# Side-chain substitutions in a nanobody designed against a DUF3006 protein

The target was a DUF3006 domain-containing protein from Bacillota, possibly represented here by a single domain. Its binding site combined a largely hydrophobic helical surface with neighbouring strands and loops rich in charged residues.

Target sequence: MKYTIDRFEGKWAVCEGENGKMVNIEKSKLPKSARAGDVIVQENGQFRVNKKETEKRRKEIEELMSEIFEK

Starting nanobody: QVQLVESGGGLVQAGGSLRLSCAASGRGFGLLYVGWFRQAPGKERDIVAAIPMIGGGTYYADSVKGRFTISRDNAKNTVYLQMNSLKPEDTAVYYCNANTKDDSSGETYNSWGQGTQVTVSS

The predicted pose of the binder on its target:
Amino acid sequence: MKYTIDRFEGKWAVCEGENGKMVNIEKSKLPKSARAGDVIVQENGQFRVNKKETEKRRKEIEELMSEIFEK
Amino acid sequence: QVQLVESGGGLVQAGGSLRLSCAASGRGFGLLYVGWFRQAPGKERDIVAAIPMIGGGTYYADSVKGRFTISRDNAKNTVYLQMNSLKPEDTAVYYCNANTKDDSSGETYNSWGQGTQVTVSS
């Protein structure tokens, strides 16, 4: 299962799943390295940060902002 | 499918302030950013400010830096644009925009509100 972390609210990471639905995942279940914007995957009941997908999304956002603001 | 509703526009004197609100519903997709655009009569729709999902940063057009602030209240599913030190040149219809990417197809969509008029008189 793949999720993208939208934000943190208290003890929760508010995430968007592959099916487009928002779900809350307890921060205690996530790697300590997890940050808003990270792509996380669940395998065998454990969550990890997918660094490749995370950086891909980050670069996409940076490119979009550059194009919109023409810097 | 996300639906956006703007509010907070109106008539204000130069030097004044307004706060625009953009309430979102139906959100459930790979949201990349929420932004405010504006369109003055006879001109193209231009970017004003944006707040992306990643990095937590905020971005502004040079013409509004230091005067406008974009912010987000996720509990209310609402994005705000605080507009201070308003000038007649800021007169326009302001549109809220959500940009979303579908990871399955790689396609992006823009969702737009109906627009809210801001008129700054001298």

Residues are numbered sequentially along each chain, not by an antibody scheme. All structures and outcomes were computed, and none was measured in an assay.

In the starting model, the nanobody's Tyr33, Ile47, Ala50, Pro52 and Tyr59 covered the target's helical patch of Ile61, Leu64, Met65, Ile68 and Phe69. Its Arg27 and Lys101 formed salt bridges with target Asp6 and Glu60, respectively. Each trial altered the best design so far, called the current lead.

## 1. Tyr33Phe

Tyr33Phe rendered the binder neither more nor less potent in the prediction. Without its hydroxyl, this CDR1 ring still lay against target Met65 and Ile68, although it lost Leu64. The hydroxyl therefore seemed dispensable, and the starting design remained the lead.

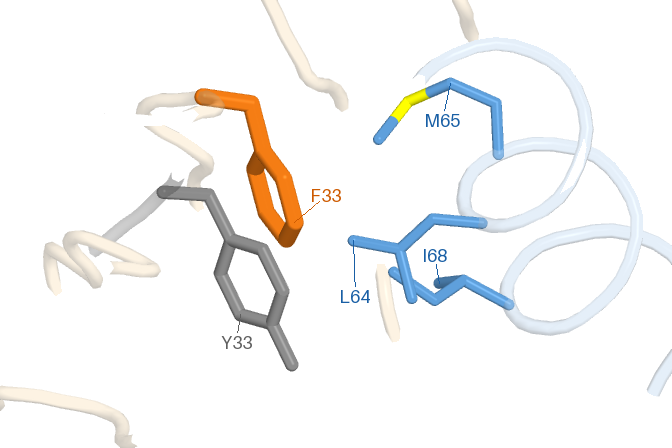
Tyr33Phe beside target Leu64, Met65 and Ile68, with the old side chain gray, the new one orange and target residues blue. The close-ups each come from a single predicted structure, whose polar contacts are dashed; the discussion ignores those that don't recur across predictions.

## 2. Phe29Met/Tyr33Asn

For Phe29Met/Tyr33Asn, predicted binding went down. Previously, the backbone of Phe29 had hydrogen-bonded to target Glu16, while Tyr33 covered the helical patch. The variant could not be placed reliably and was dropped. Small, polar asparagine plausibly suited that patch poorly, but the two effects were not separated.

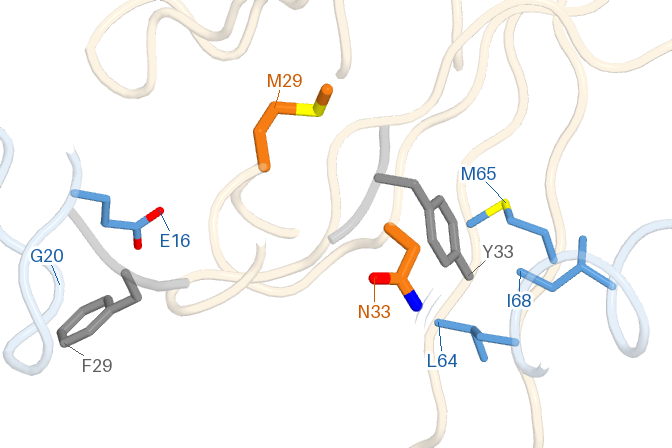
Phe29Met/Tyr33Asn with target Glu16, Gly20, Leu64, Met65 and Ile68.

## 3. Gly30Tyr/Asp103Leu

Adding Gly30Tyr/Asp103Leu left modelled binding essentially unchanged. Neither original residue had held a steady contact. Tyr30 in CDR1 only grazed target Glu16 and Arg57, and Leu103 in CDR3 found no partner. The pose shifted, parting binder Leu32 from target Leu64 and binder Ile54 from target Ile61. Neither substitution was kept.

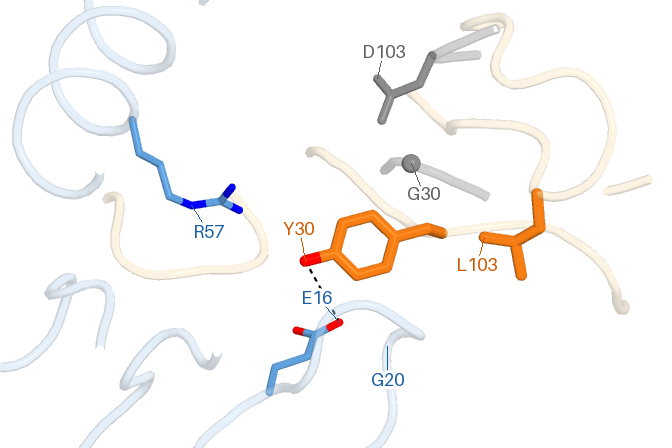
Gly30Tyr/Asp103Leu near target Glu16, Gly20 and Arg57, with the old binder superimposed on the new pose.

## 4. Phe29His/Tyr59Trp

Judged against the current lead, Phe29His/Tyr59Trp conferred no predicted change in binding. His29 lost the backbone hydrogen bond to target Glu16 and merely brushed Asn19 and Gly20. In CDR2, Trp59 covered target Met65 and Phe69 as tyrosine had, so the larger ring reached nothing new. The lead stood.

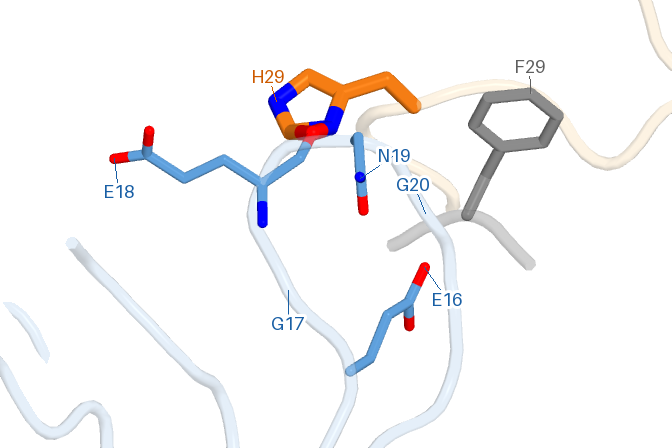
Phe29His with the target segment from Glu16 to Gly20.

## 5. Met53Arg

One would expect the Met53Arg variant to bind about as tightly as the lead. In CDR2, methionine had rested against target Asp6, whereas arginine formed salt bridges with both Asp6 and Glu16. The cost of stripping water from these charges may have offset their attraction. Methionine was retained.

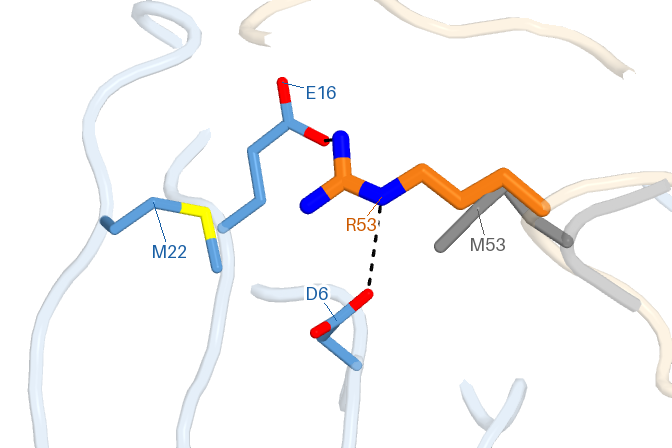
Met53Arg with target Asp6, Glu16 and Met22.

## 6. Arg27Gln/Asp103Thr

Arg27Gln/Asp103Thr left the binder's predicted potency where it was. Neutral Gln27 gave up the CDR1 salt bridge to target Asp6, and Thr103, like aspartate, made no lasting contact. That bridge thus appeared inessential. The pair was not carried forward.

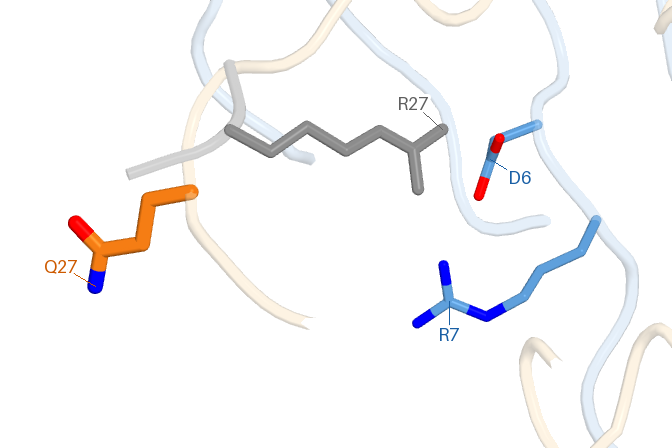
Arg27Gln near target Asp6 and Arg7.

## 7. Gly28Asn/Leu31Thr

For Gly28Asn/Leu31Thr, computed binding was flat. Gly28 had only skimmed target Glu16 and Gly20, and Leu31 had no consistent partner. Neither polar replacement engaged the target, suggesting that these CDR1 positions contributed little in this pose. The lead was unchanged.

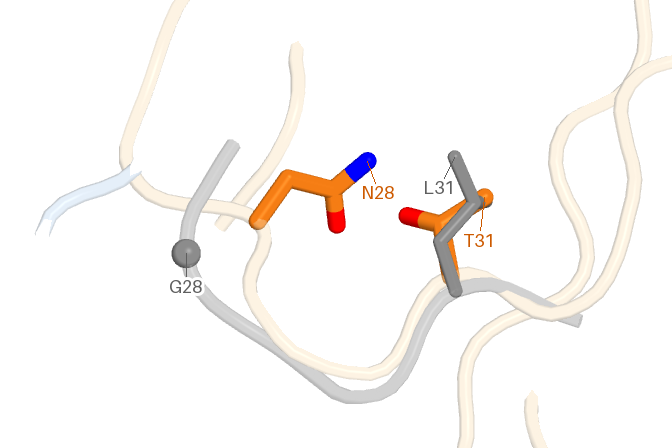
Gly28Asn/Leu31Thr, with the old binder superimposed on the new pose and no target residue near enough to draw.

## 8. Phe29Thr/Asp103Glu

Introducing Phe29Thr/Asp103Glu was predicted to make no real difference to binding. Thr29 preserved the backbone hydrogen bond to target Glu16 and added another to the same residue. Glu103, longer than the unengaged aspartate, reached a salt bridge with target Arg57. Once more, extra polar contacts brought no evident gain, and the variant was set aside.

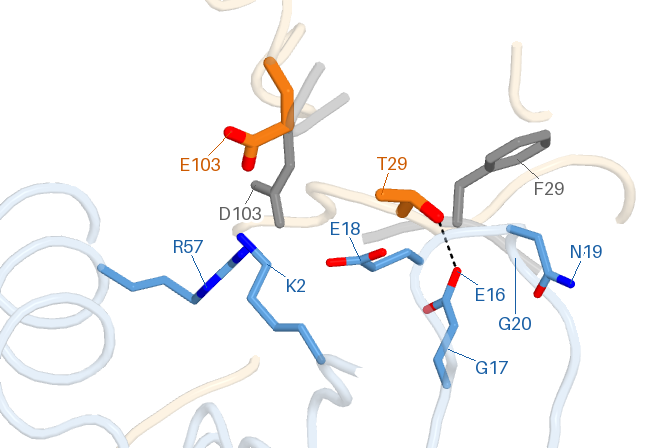
Phe29Thr/Asp103Glu with target Lys2, Glu16 to Gly20, and Arg57.

## 9. Gly28His/Phe29His/Tyr33Phe

Relative to the current lead, Gly28His/Phe29His/Tyr33Phe conferred diminished binding in the model. The original residues had spanned target Glu16 and the helical patch, but the variant had no dependable pose and was discarded. Since Phe33 and His29 had been tolerated in separate trials, either His28 or the combination may have disturbed CDR1.

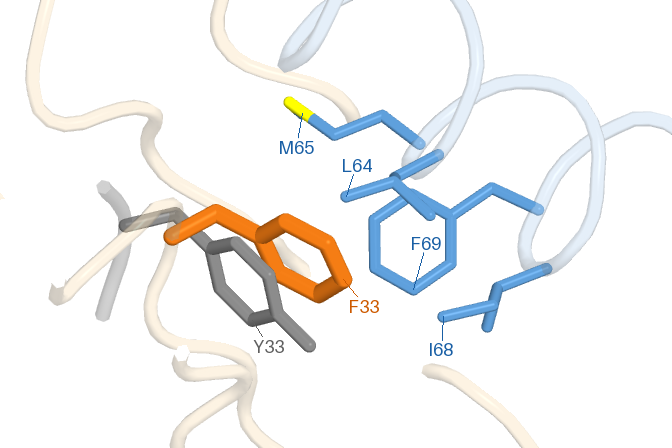
Tyr33Phe with target Leu64, Met65, Ile68 and Phe69.

## 10. Tyr59Ile

The Tyr59Ile variant would be expected to bind just as tightly as the lead. Isoleucine still packed against target Met65 and Phe69, so a ring seemed unnecessary here. Elsewhere, binder Phe29 gained target Met22, binder Pro52 exchanged Ile61 for Met65, and binder Ala50 lost Met65. Tyrosine was retained.

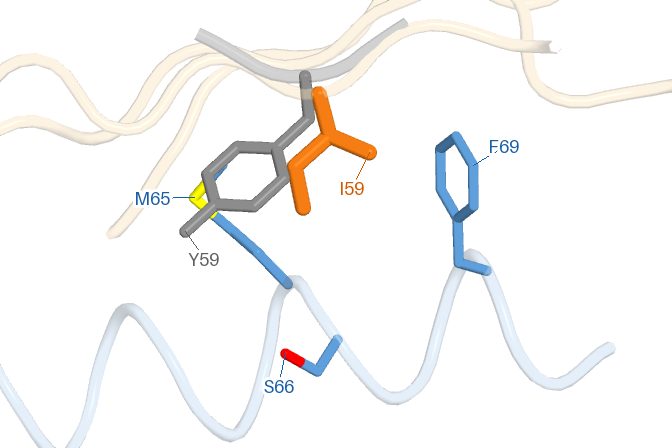
Tyr59Ile beside target Met65, Ser66 and Phe69, with the old binder superimposed on the new pose.

## 11. Leu32Gly/Tyr33Asn/Pro52Ala

Leu32Gly/Tyr33Asn/Pro52Ala rendered the binder less potent in the prediction. All three substitutions shrank side chains that together had covered target Ile61, Leu64, Met65 and Ile68. Lost hydrophobic surface was a likely cause, although no trustworthy pose emerged to confirm it. The variant was rejected.

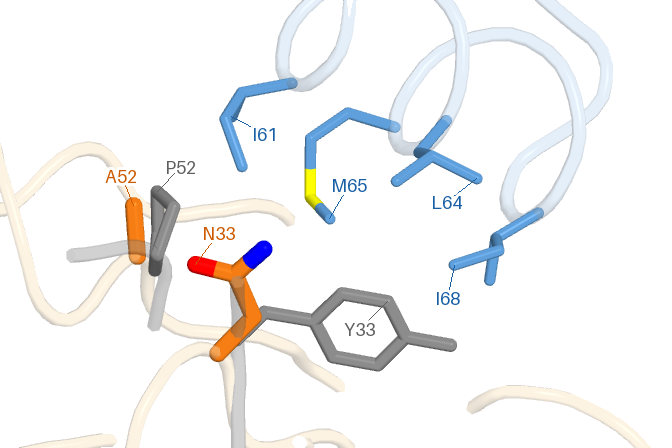
Tyr33Asn/Pro52Ala with target Ile61, Leu64, Met65 and Ile68, the variant superimposed on the earlier design's pose.

## 12. Tyr33Leu

With Tyr33Leu, predicted binding fell. Tyrosine had bridged target Leu64, Met65 and Ile68, whereas the leucine variant could not be positioned with confidence. Since phenylalanine alone had been tolerated, this position probably needed a broad aromatic ring and not merely hydrophobicity, which would also fit both asparagine variants. Tyr33 stayed.

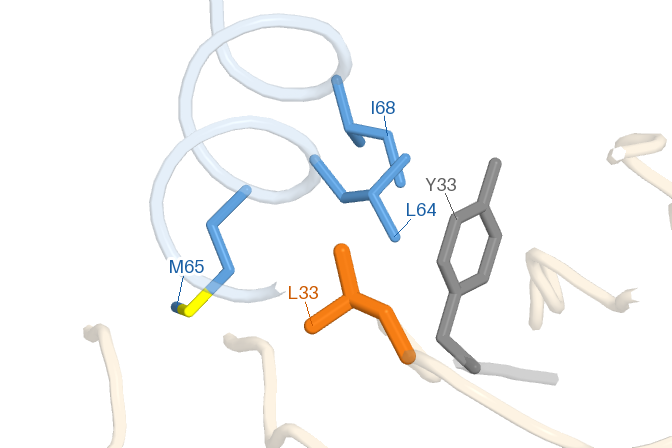
Tyr33Leu with target Leu64, Met65 and Ile68.

## 13. Leu32Gly/Tyr59His

Adding Leu32Gly/Tyr59His made little difference to modelled binding. Gly32 lost target Leu64 and scarcely reached Ile61, while His59 maintained contact with Met65 and Phe69. As the pose shifted, binder Leu31 met target Thr4, Pro52 moved from target Ile61 to Met65, and Ala50 left Met65. The Leu32 side chain appeared expendable, but the lead stood.

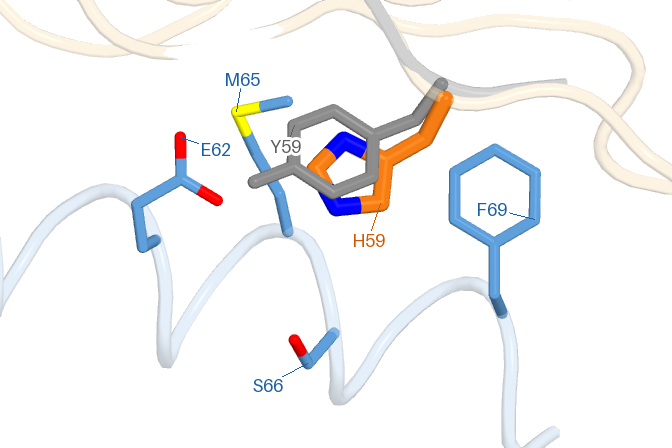
Tyr59His with target Glu62, Met65, Ser66 and Phe69, the old binder superimposed on the new pose.

## 14. Asp103Tyr

Judged against the current lead, Asp103Tyr conferred improved predicted binding. Where aspartate had made no steady contact, tyrosine packed against target Glu18 and Arg57. Its long, flat side chain probably covered the carbon portions of these charged residues. Removing the negative charge seemed an insufficient explanation, since the Leu103 and Thr103 variants had shown no gain. This design became the lead.

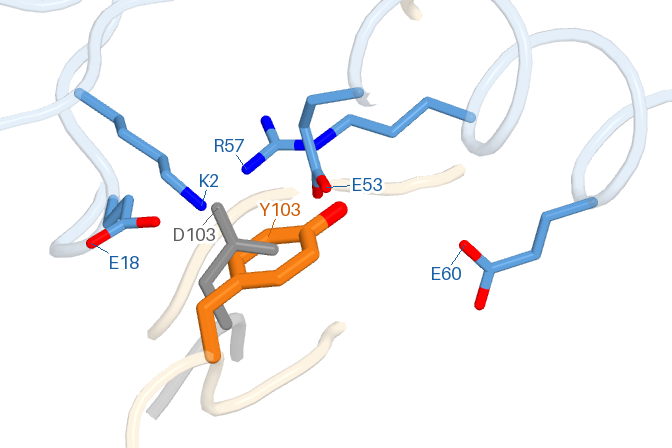
Asp103Tyr with target Lys2, Glu18, Glu53, Arg57 and Glu60.

## 15. Phe29Asp/Pro52Val/Tyr103Arg

One would expect the Phe29Asp/Pro52Val/Tyr103Arg variant to bind far more tightly than the current lead. Phe29 had by then only a marginal contact with target Gly20, and Asp29 had no stable one. Val52 kept proline's contact with target Ile61, while Arg103 traded target Glu18 and Arg57 for packing against Asn19.

The pose also moved, and binder Ile54 exchanged its packing on target Arg57 for Asp6, Glu16 and Met22. Replacing proline may have let CDR2 settle against the strands, but no substitution was isolated. All three were carried forward.

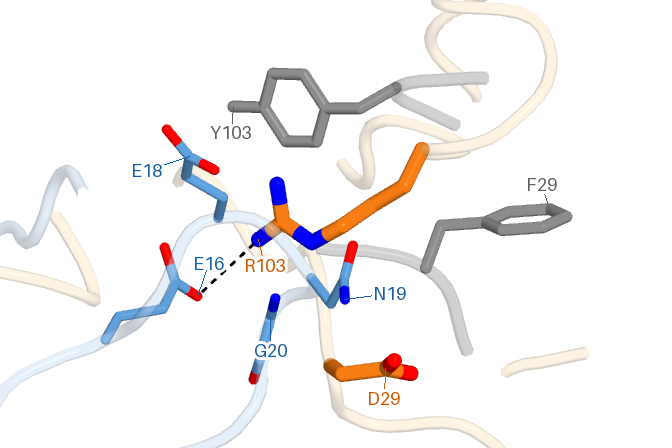
Phe29Asp/Tyr103Arg with target Glu16, Glu18, Asn19 and Gly20, the old binder superimposed on the new pose.

## 16. Gly57Glu/Thr108Tyr

Gly57Glu/Thr108Tyr rendered the binder more potent in the prediction. Binder position 57, in CDR2, had no steady contact before or after. In CDR3, Tyr108 reached the helix as threonine had not, hydrogen-bonding to target Glu60 and packing on Leu64, which binder Tyr33 relinquished. Binder Asn74 gained a hydrogen bond to target Glu9, and Lys101 regained its salt bridge with target Glu60. Tyrosine's ring and hydroxyl suited this mixed surface, although its effect was not tested alone. Both substitutions were kept.

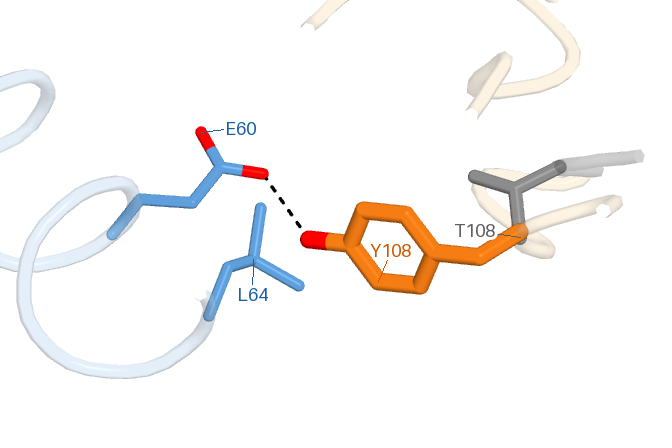
Thr108Tyr with target Glu60 and Leu64.

## The final design and the target's preferences

The best design came from trial 16 and differed from the start by Phe29Asp/Pro52Val/Gly57Glu/Asp103Arg/Thr108Tyr. It was predicted to bind far better, with a confidently modelled interface.

Final nanobody: QVQLVESGGGLVQAGGSLRLSCAASGRGDGLLYVGWFRQAPGKERDIVAAIVMIGGETYYADSVKGRFTISRDNAKNTVYLQMNSLKPEDTAVYYCNANTKDRSSGEYYNSWGQGTQVTVSS

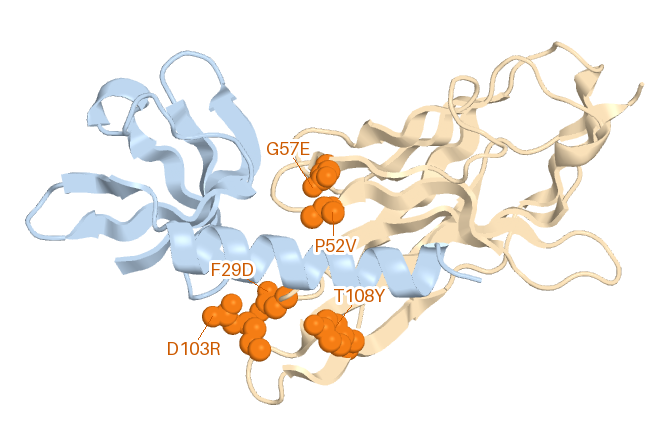
The final complex, with the target pale blue, the binder pale orange and side chains that differ from the start as orange spheres.

The predictions favored hydrophobic cover of the target's Ile61, Met65, Ile68 and Phe69, supplied by binder Tyr33, Ile47, Ala50, Val52 and Tyr59. Position 33 appeared to need an aromatic ring, whereas position 59 also accepted tryptophan, isoleucine or histidine. Binder Ile54 provided nonpolar packing across the target's strands.

Around this core, the predictions favored designs with long CDR3 side chains: tyrosine or, in the final combination, arginine at 103, and tyrosine at 108. In the final model, Arg103 hydrogen-bonded to the backbone of target Glu18, and Tyr108 joined Lys101 at target Glu60. Framework Arg72 and Lys76 formed salt bridges with target Asp6.

The predictions argued against leucine or asparagine at binder position 33 and, less certainly, against the combined CDR1 changes that included His28. New salt bridges alone brought no computed benefit, whereas every improvement coincided with new packing against the target.